The target was 3-dehydroquinate dehydratase from Bacillota.

Target sequence: MKKIIVINGPNINILGKRELEIYGNLSYNDLVNELKSYAKDKGANLDEFQSNSEGAIIDKLQELIDGGYDAVIINPAAYSHYSYAIYDALKAIKIKKVEVHLTNILARDEFRKNSVTAAACDGVISGFGFDSYKLAIDYLLREE

Starting minibinder: RPLFRILLRVRASMFPDDPRRPAFIVFKNRRGRFVAIIERMYKDPRTGRRYVAFTLINADGTRRTERYRVRRPSATFVLGIDERGRPQVRRA

Predicted complex (target, then binder):
Amino acid sequence: MKKIIVINGPNINILGKRELEIYGNLSYNDLVNELKSYAKDKGANLDEFQSNSEGAIIDKLQELIDGGYDAVIINPAAYSHYSYAIYDALKAIKIKKVEVHLTNILARDEFRKNSVTAAACDGVISGFGFDSYKLAIDYLLREE
Amino acid sequence: RPLFRILLRVRASMFPDDPRRPAFIVFKNRRGRFVAIIERMYKDPRTGRRYVAFTLINADGTRRTERYRVRRPSATFVLGIDERGRPQVRRA
Repeated sequence: MKKIIVINGPNINILGKRELEIYGNLSYNDLVNELKSYAKDKGANLDEFQSNSEGAIIDKLQELIDGGYDAVIINPAAYSHYSYAIYDALKAIKIKKVEVHLTNILARDEFRKNSVTAAACDGVISGFGFDSYKLAIDYLLREE
Repeated sequence: RPLFRILLRVRASMFPDDPRRPAFIVFKNRRGRFVAIIERMYKDPRTGRRYVAFTLINADGTRRTERYRVRRPSATFVLGIDERGRPQVRRA
């Protein structure tokens, strides 16, 4: 059974409390529960971690060096645009890595169009709402 | 099997009036090269018809665009990478 960890960056935990026109009414707990159920239906276990702290995200990524997971899905949120430290941590782990974003980062403000962390990942899925995570799960669980 | 398949449901309720809101998928194929699928949802301003356009970008940079009408409540598409490592889309 494959094990996936989802790492969510700053402010993702307040989904359903801000920018409702962009993100809708779904709460963070709704996201987590839906992803766990979706992965389970496909024969995988999914764990979740969220932090507003760049350092905590780096520490969590470093734990993956010692194994325990087959893949990581990361939504670095605002850190995607400037955190070379998260980029370096992602490069250090060998499991498959997919970066996701709820909204299309290319359609946001100019400084939000770039993702420095994406270059450390095996794929990027952006702009599909919660489906960005589900598409990442589908990709990671594909038959090869 | 080189082909993977992702089911993408495009709901009529998801359509923005702003055509500048594309979504995208970038993946490594089995040869280690990146391929992309860019999804753009839009309404035709004259008819109000809802469309999704998929721009499929091969590893060598060549591309094609396939357009599909989306009727209520939704349309479902199969996205993937074929045996030659090229991105694909089709209506499910």

All structures and binding effects described here are computed predictions, and experiments might show otherwise.

## V26M

After V26M, the binder was predicted to hold the target far more tightly than the starting design did. In the binder's second strand, V26 had formed a backbone hydrogen bond with target V124. Methionine kept that bond and added packing against target F111 and V124, suggesting that its longer, flexible side chain reached a hydrophobic patch that valine could not. Elsewhere, binder R63 gained a salt bridge with target D109, while binder K28 lost one with target D122. This mutant became the running best.

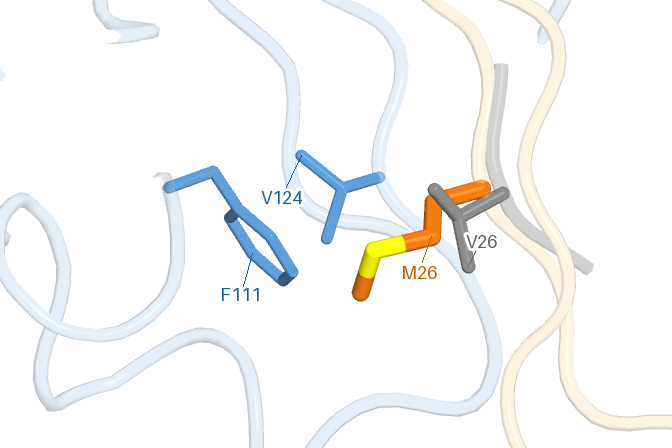
V26M beside target F111 and V124, with the old side chain gray, the new one orange and target residues blue. In every panel, a dashed line is a polar contact in that particular model; only those that persist from model to model count as bonds in the text.

## R5S/A23T/E39M

For R5S/A23T/E39M, predicted affinity fell below that of the running best. S5 lost a marginal contact with target R142, T23 kept alanine's contacts with target G127 and F128, and M39 settled against F128. Binder R40 also came near target R108, a possible source of repulsion. No single substitution could be blamed, and none was kept.

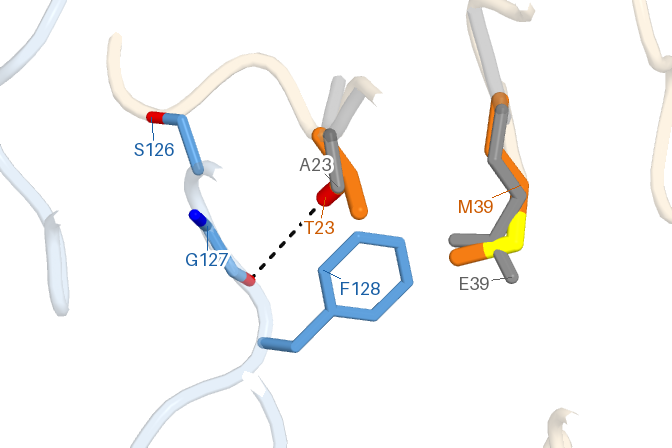
A23T and E39M with target S126, G127 and F128.

## R11A

The computed binding outlook for R11A was far poorer than for the running best. Alanine removed the salt bridge between the binder's first strand and target D131, the likeliest cause. Binder R20 also lost its contacts with target N104, G127 and G129.

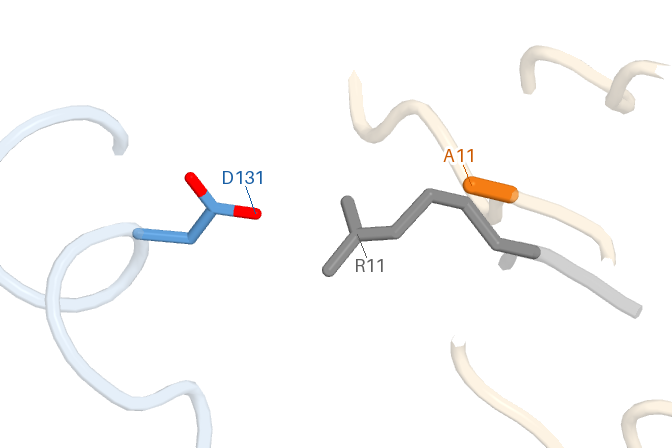
R11A with target D131.

## E39I

The binder bearing E39I was predicted to stick about as well as the running best, and was set aside. In the third strand, glutamate had only grazed target F128, whereas isoleucine rested against the ring. The loss of binder R20's contacts may have offset this hydrophobic gain.

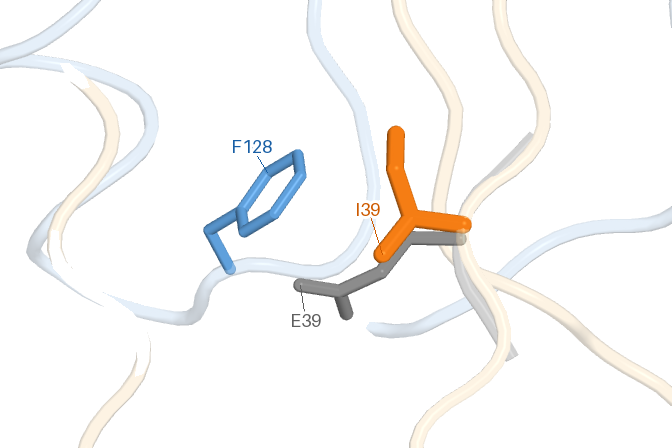
E39I with target F128.

## F24L/E39I/A53T

With F24L/E39I/A53T, the modelled grip was tighter than that of the running best. L24 retained the backbone bond to target S126 and the contact with F111, but gave up phenylalanine's packing against target I105, L106, V124 and S126. I39 met target F128, and T53 made no lasting contact. Since E39I alone had been neutral, the gain probably required at least one of the other substitutions, though the contacts did not explain how. All three were carried forward.

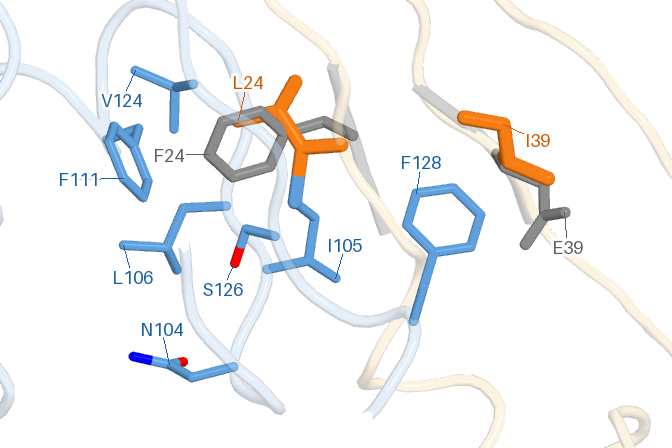
F24L and E39I among target I105, L106, F111, V124, S126 and F128.

## F27Y

Predicted affinity dropped sharply for F27Y. In the second strand, F27 had nestled against target G123, I125 and Y139, while tyrosine only brushed D122, G123 and Y139. The added hydroxyl may have been too bulky or too polar to let the ring sit in the same place.

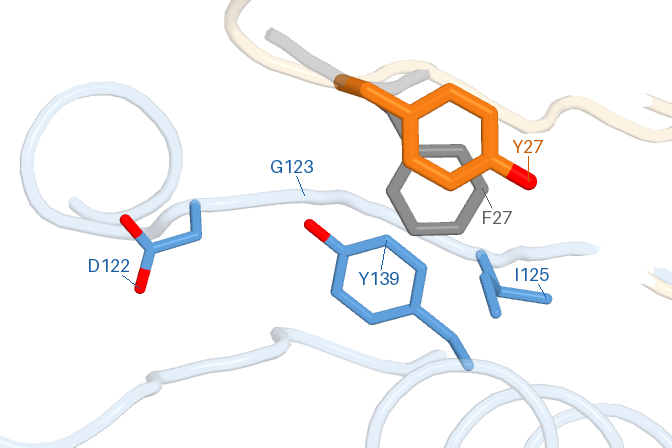
F27Y with target D122, G123, I125 and Y139.

## I25R

I25R had a far worse computed outlook than the running best. I25 had lain against target I125 and F128, and the mutant could not be placed reliably on the target. The cost of burying a charge against these nonpolar residues was a plausible explanation.

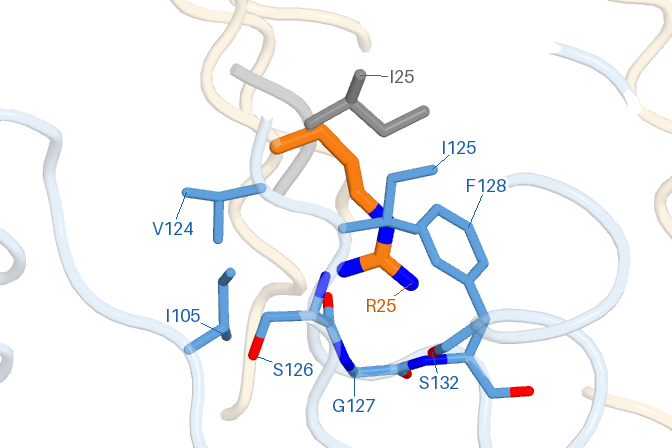
I25R laid onto the earlier design's pose, near target V124, I125, S126 and F128.

## I57Y

The I57Y mutant was expected to adhere about as well as the running best. Isoleucine at this fourth-strand position had no stable partner, while tyrosine reached target R108. The extra contact brought no evident benefit and was not retained.

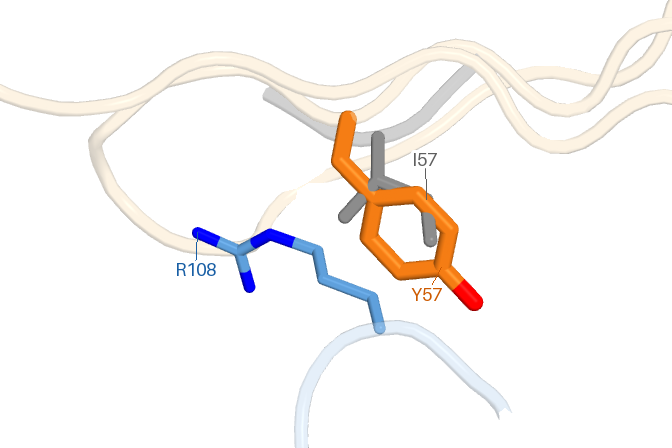
I57Y with target R108.

## M26H/I38V/I39V

After M26H/I38V/I39V, the binder was predicted to hold on more loosely than the running best. H26 touched target F111 and kept the backbone bond to V124, but lost methionine's packing against V124. Position 38 stayed out of contact, and V39 still met target F128. Binder K28 also lost hydrogen bonds to the backbone of target A119 and C121. The more polar histidine may have suited the patch less well, although its effect was not isolated.

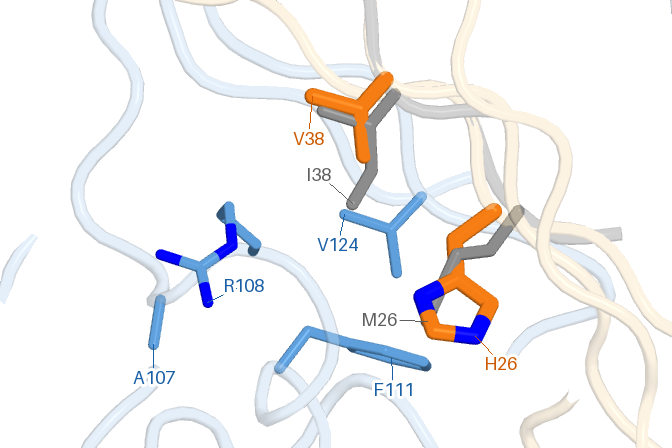
M26H and I38V with target A107, R108, F111 and V124.

## I25W

Predicted affinity was essentially level for I25W, which was not adopted. Tryptophan only skimmed target V124 and I125, where isoleucine had packed against I125 and F128. Taken with I25R, this suggested that the position tolerated bulk more readily than charge.

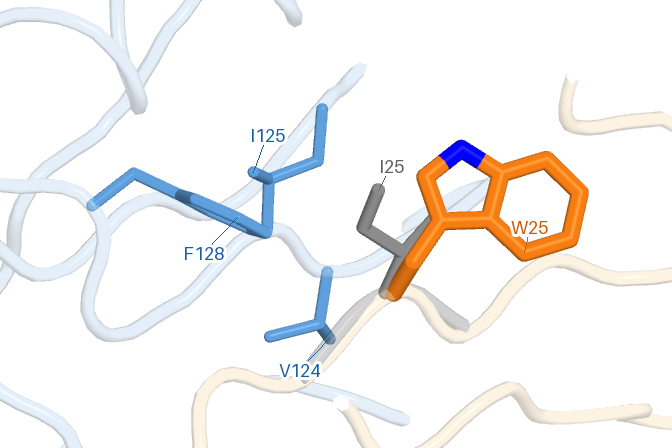
I25W with target V124, I125 and F128.

## L24P

With L24P, the computed outlook worsened greatly. Proline exchanged leucine's contact with target F111 for contacts with L106 and S126, and a backbone bond to S126 persisted. Proline lacks an amide hydrogen and restricts the backbone, so it may have strained the strand pairing despite that surviving bond.

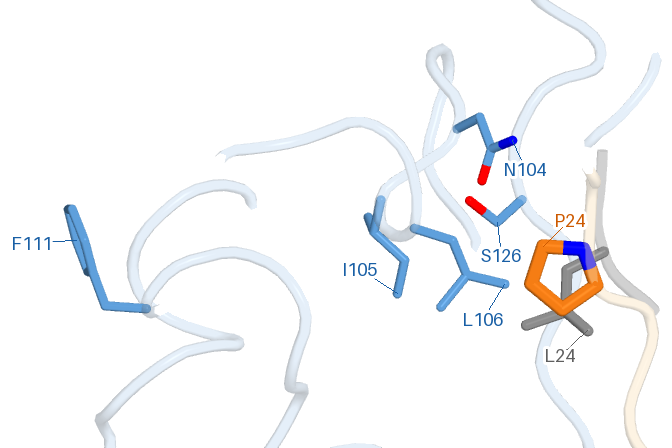
L24P with target L106, F111 and S126.

## P22A

The binder carrying P22A was predicted to attach about as firmly as the running best. In the loop before the second strand, proline had made no steady contact, and the alanine backbone formed a hydrogen bond to target N104. That bond apparently added little, and proline stayed.

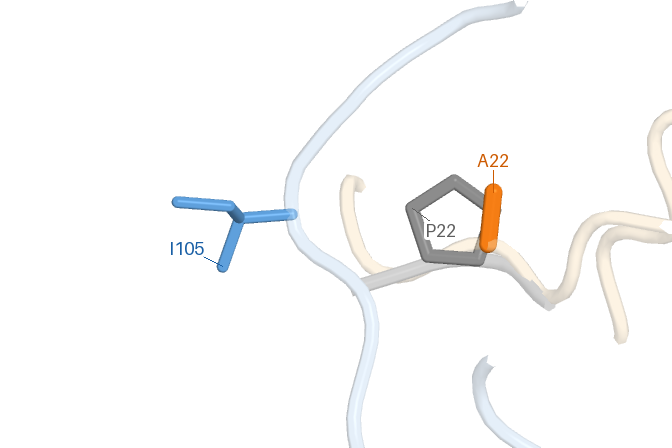
P22A near target I105.

## P73R

After P73R, the modelled hold was about as tight as that of the running best, which remained in place. Neither residue engaged the target from this binder loop, consistent with the neutral result.

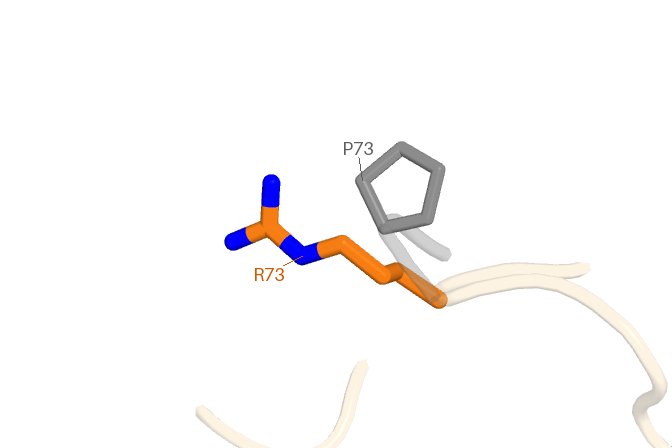
P73R, with no target residue close enough to be drawn.

## R21Y/A23D/G61E

For R21Y/A23D/G61E, predicted affinity went down. R21 had only grazed target I22, whereas Y21 packed against target N104 and I105 and made a backbone hydrogen bond to N104. E61 gained a salt bridge with target R108. D23 kept alanine's contacts but placed a carboxylate against target G127 and F128. The cost of stripping water from that charge may have outweighed the gains, though A23D was not tested alone.

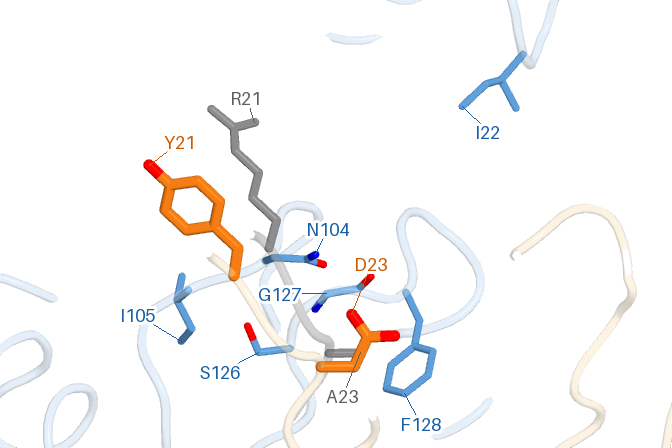
A23D and R21Y with target I22, N104, I105, G127 and F128.

## F15I

F15I had a far better computed outlook than the running best. In this binder loop, phenylalanine had made no lasting contact, and isoleucine only brushed target F128. The binder shifted, however, so that its L7 packed against target Y139 and R142 in place of its F4, and its I6 left Y139. The benefit probably came from this reseating more than from the new side chain's own contact. The mutant became the running best.

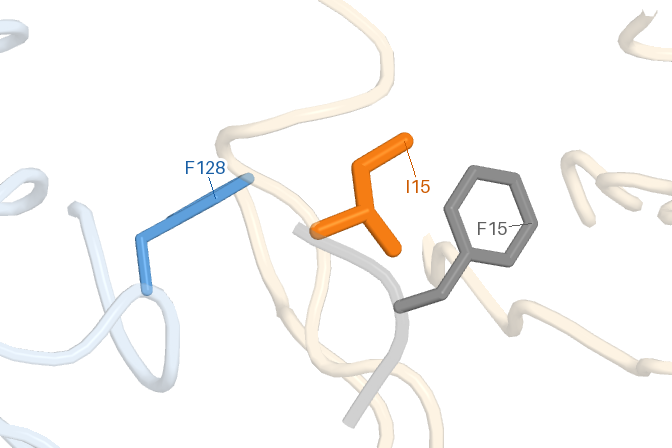
F15I near target F128, with the old binder laid onto the new pose.

## R21F/M26F/K28F

The binder bearing R21F/M26F/K28F was predicted to stick far less well than the running best. The pose moved, and F21 met target F128 where arginine had grazed T103. F26 retained target V124 but lost F111. F28 kept the backbone bond to target D122 and rested on A119, but could not replace lysine's hydrogen bonds to the backbone of A119 and C121. Either loss could have contributed.

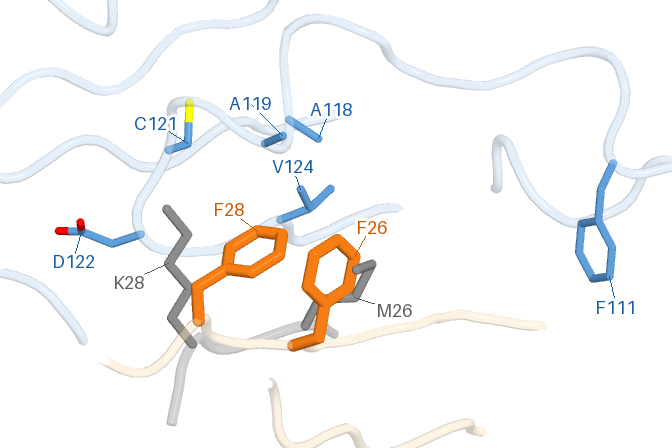
K28F and M26F with target F111, A119, C121, D122 and V124.

## R72G

After R72G, the binder was expected to hold on about as tightly as the running best. Like its neighbour at 73, this loop position had no steady target contact before or after, and the substitution was not kept.

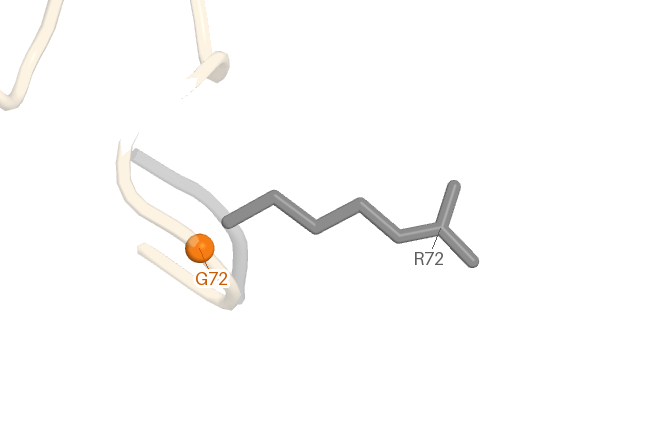
R72G, with no target residue within drawing range.

## A23S/F27H/R40W

Predicted affinity fell steeply for A23S/F27H/R40W. S23 added a hydrogen bond to the backbone of target G127, H27 added one to target Y139, and W40 lost arginine's faint contact with target A107. The binder shifted, with its F4 and I6 replacing its L7 and L8 against Y139. A polar group at 27 may again have been unwelcome, as with F27Y, but the three effects could not be separated.

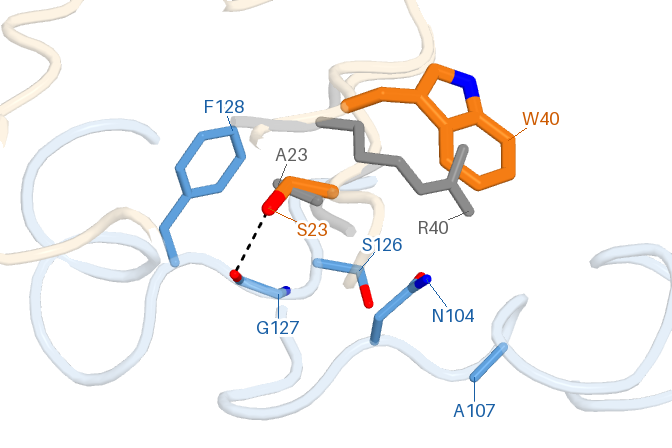
A23S and R40W with target A107, G127 and F128.

## R21E

The computed outlook for R21E was poorer than for the running best. This loop residue merely traded a glancing contact with target T103 for one with N104, which did not explain the decline. Repulsion from nearby target E21 was one possibility.

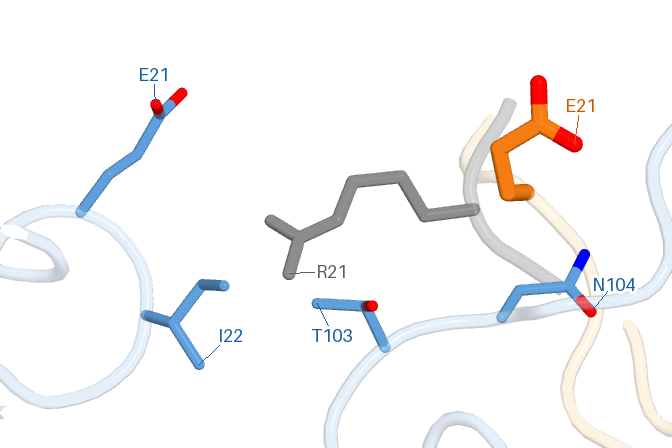
R21E with target E21, I22, T103 and N104.

## What the predictions favored

The best design overall carried F15I/F24L/V26M/E39I/A53T. It had a confidently modelled interface and was predicted to bind far better than the start.

Final sequence: RPLFRILLRVRASMIPDDPRRPALIMFKNRRGRFVAIIIRMYKDPRTGRRYVTFTLINADGTRRTERYRVRRPSATFVLGIDERGRPQVRRA

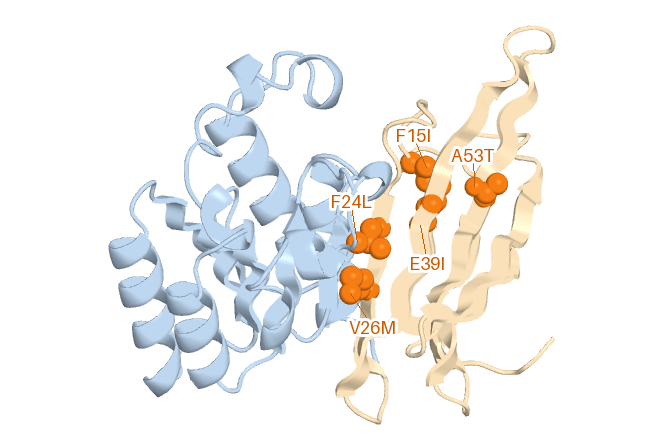
The final complex, with the target pale blue, the binder pale orange and side chains that differ from the start shown as orange spheres.

The predictions favored a binder strand paired through the backbone at positions 24, 26 and 28 with target S126, V124 and D122. Its side chains were mostly nonpolar: a small alanine at 23 against target G127 and F128, leucine at 24 and methionine at 26 against F111, a hydrophobic residue at 25, and phenylalanine at 27 against Y139. Lysine at 28 supplied hydrogen bonds to the target backbone. Around this strand, the preferred design had isoleucine at 15, with binder L7 and L8 against target Y139. Arginine at 11 was strongly favored over alanine, although its salt bridge was not among the final contacts.

The predictions argued against proline at 24, arginine at 25, tyrosine at 27 and glutamate at 21. Polar residues at 23, rings at 26 and phenylalanine at 28 were also suspect, but appeared only alongside other substitutions. The changes tried at 22, 57, 72 and 73 mattered little, and an added contact alone was no assurance of tighter predicted binding.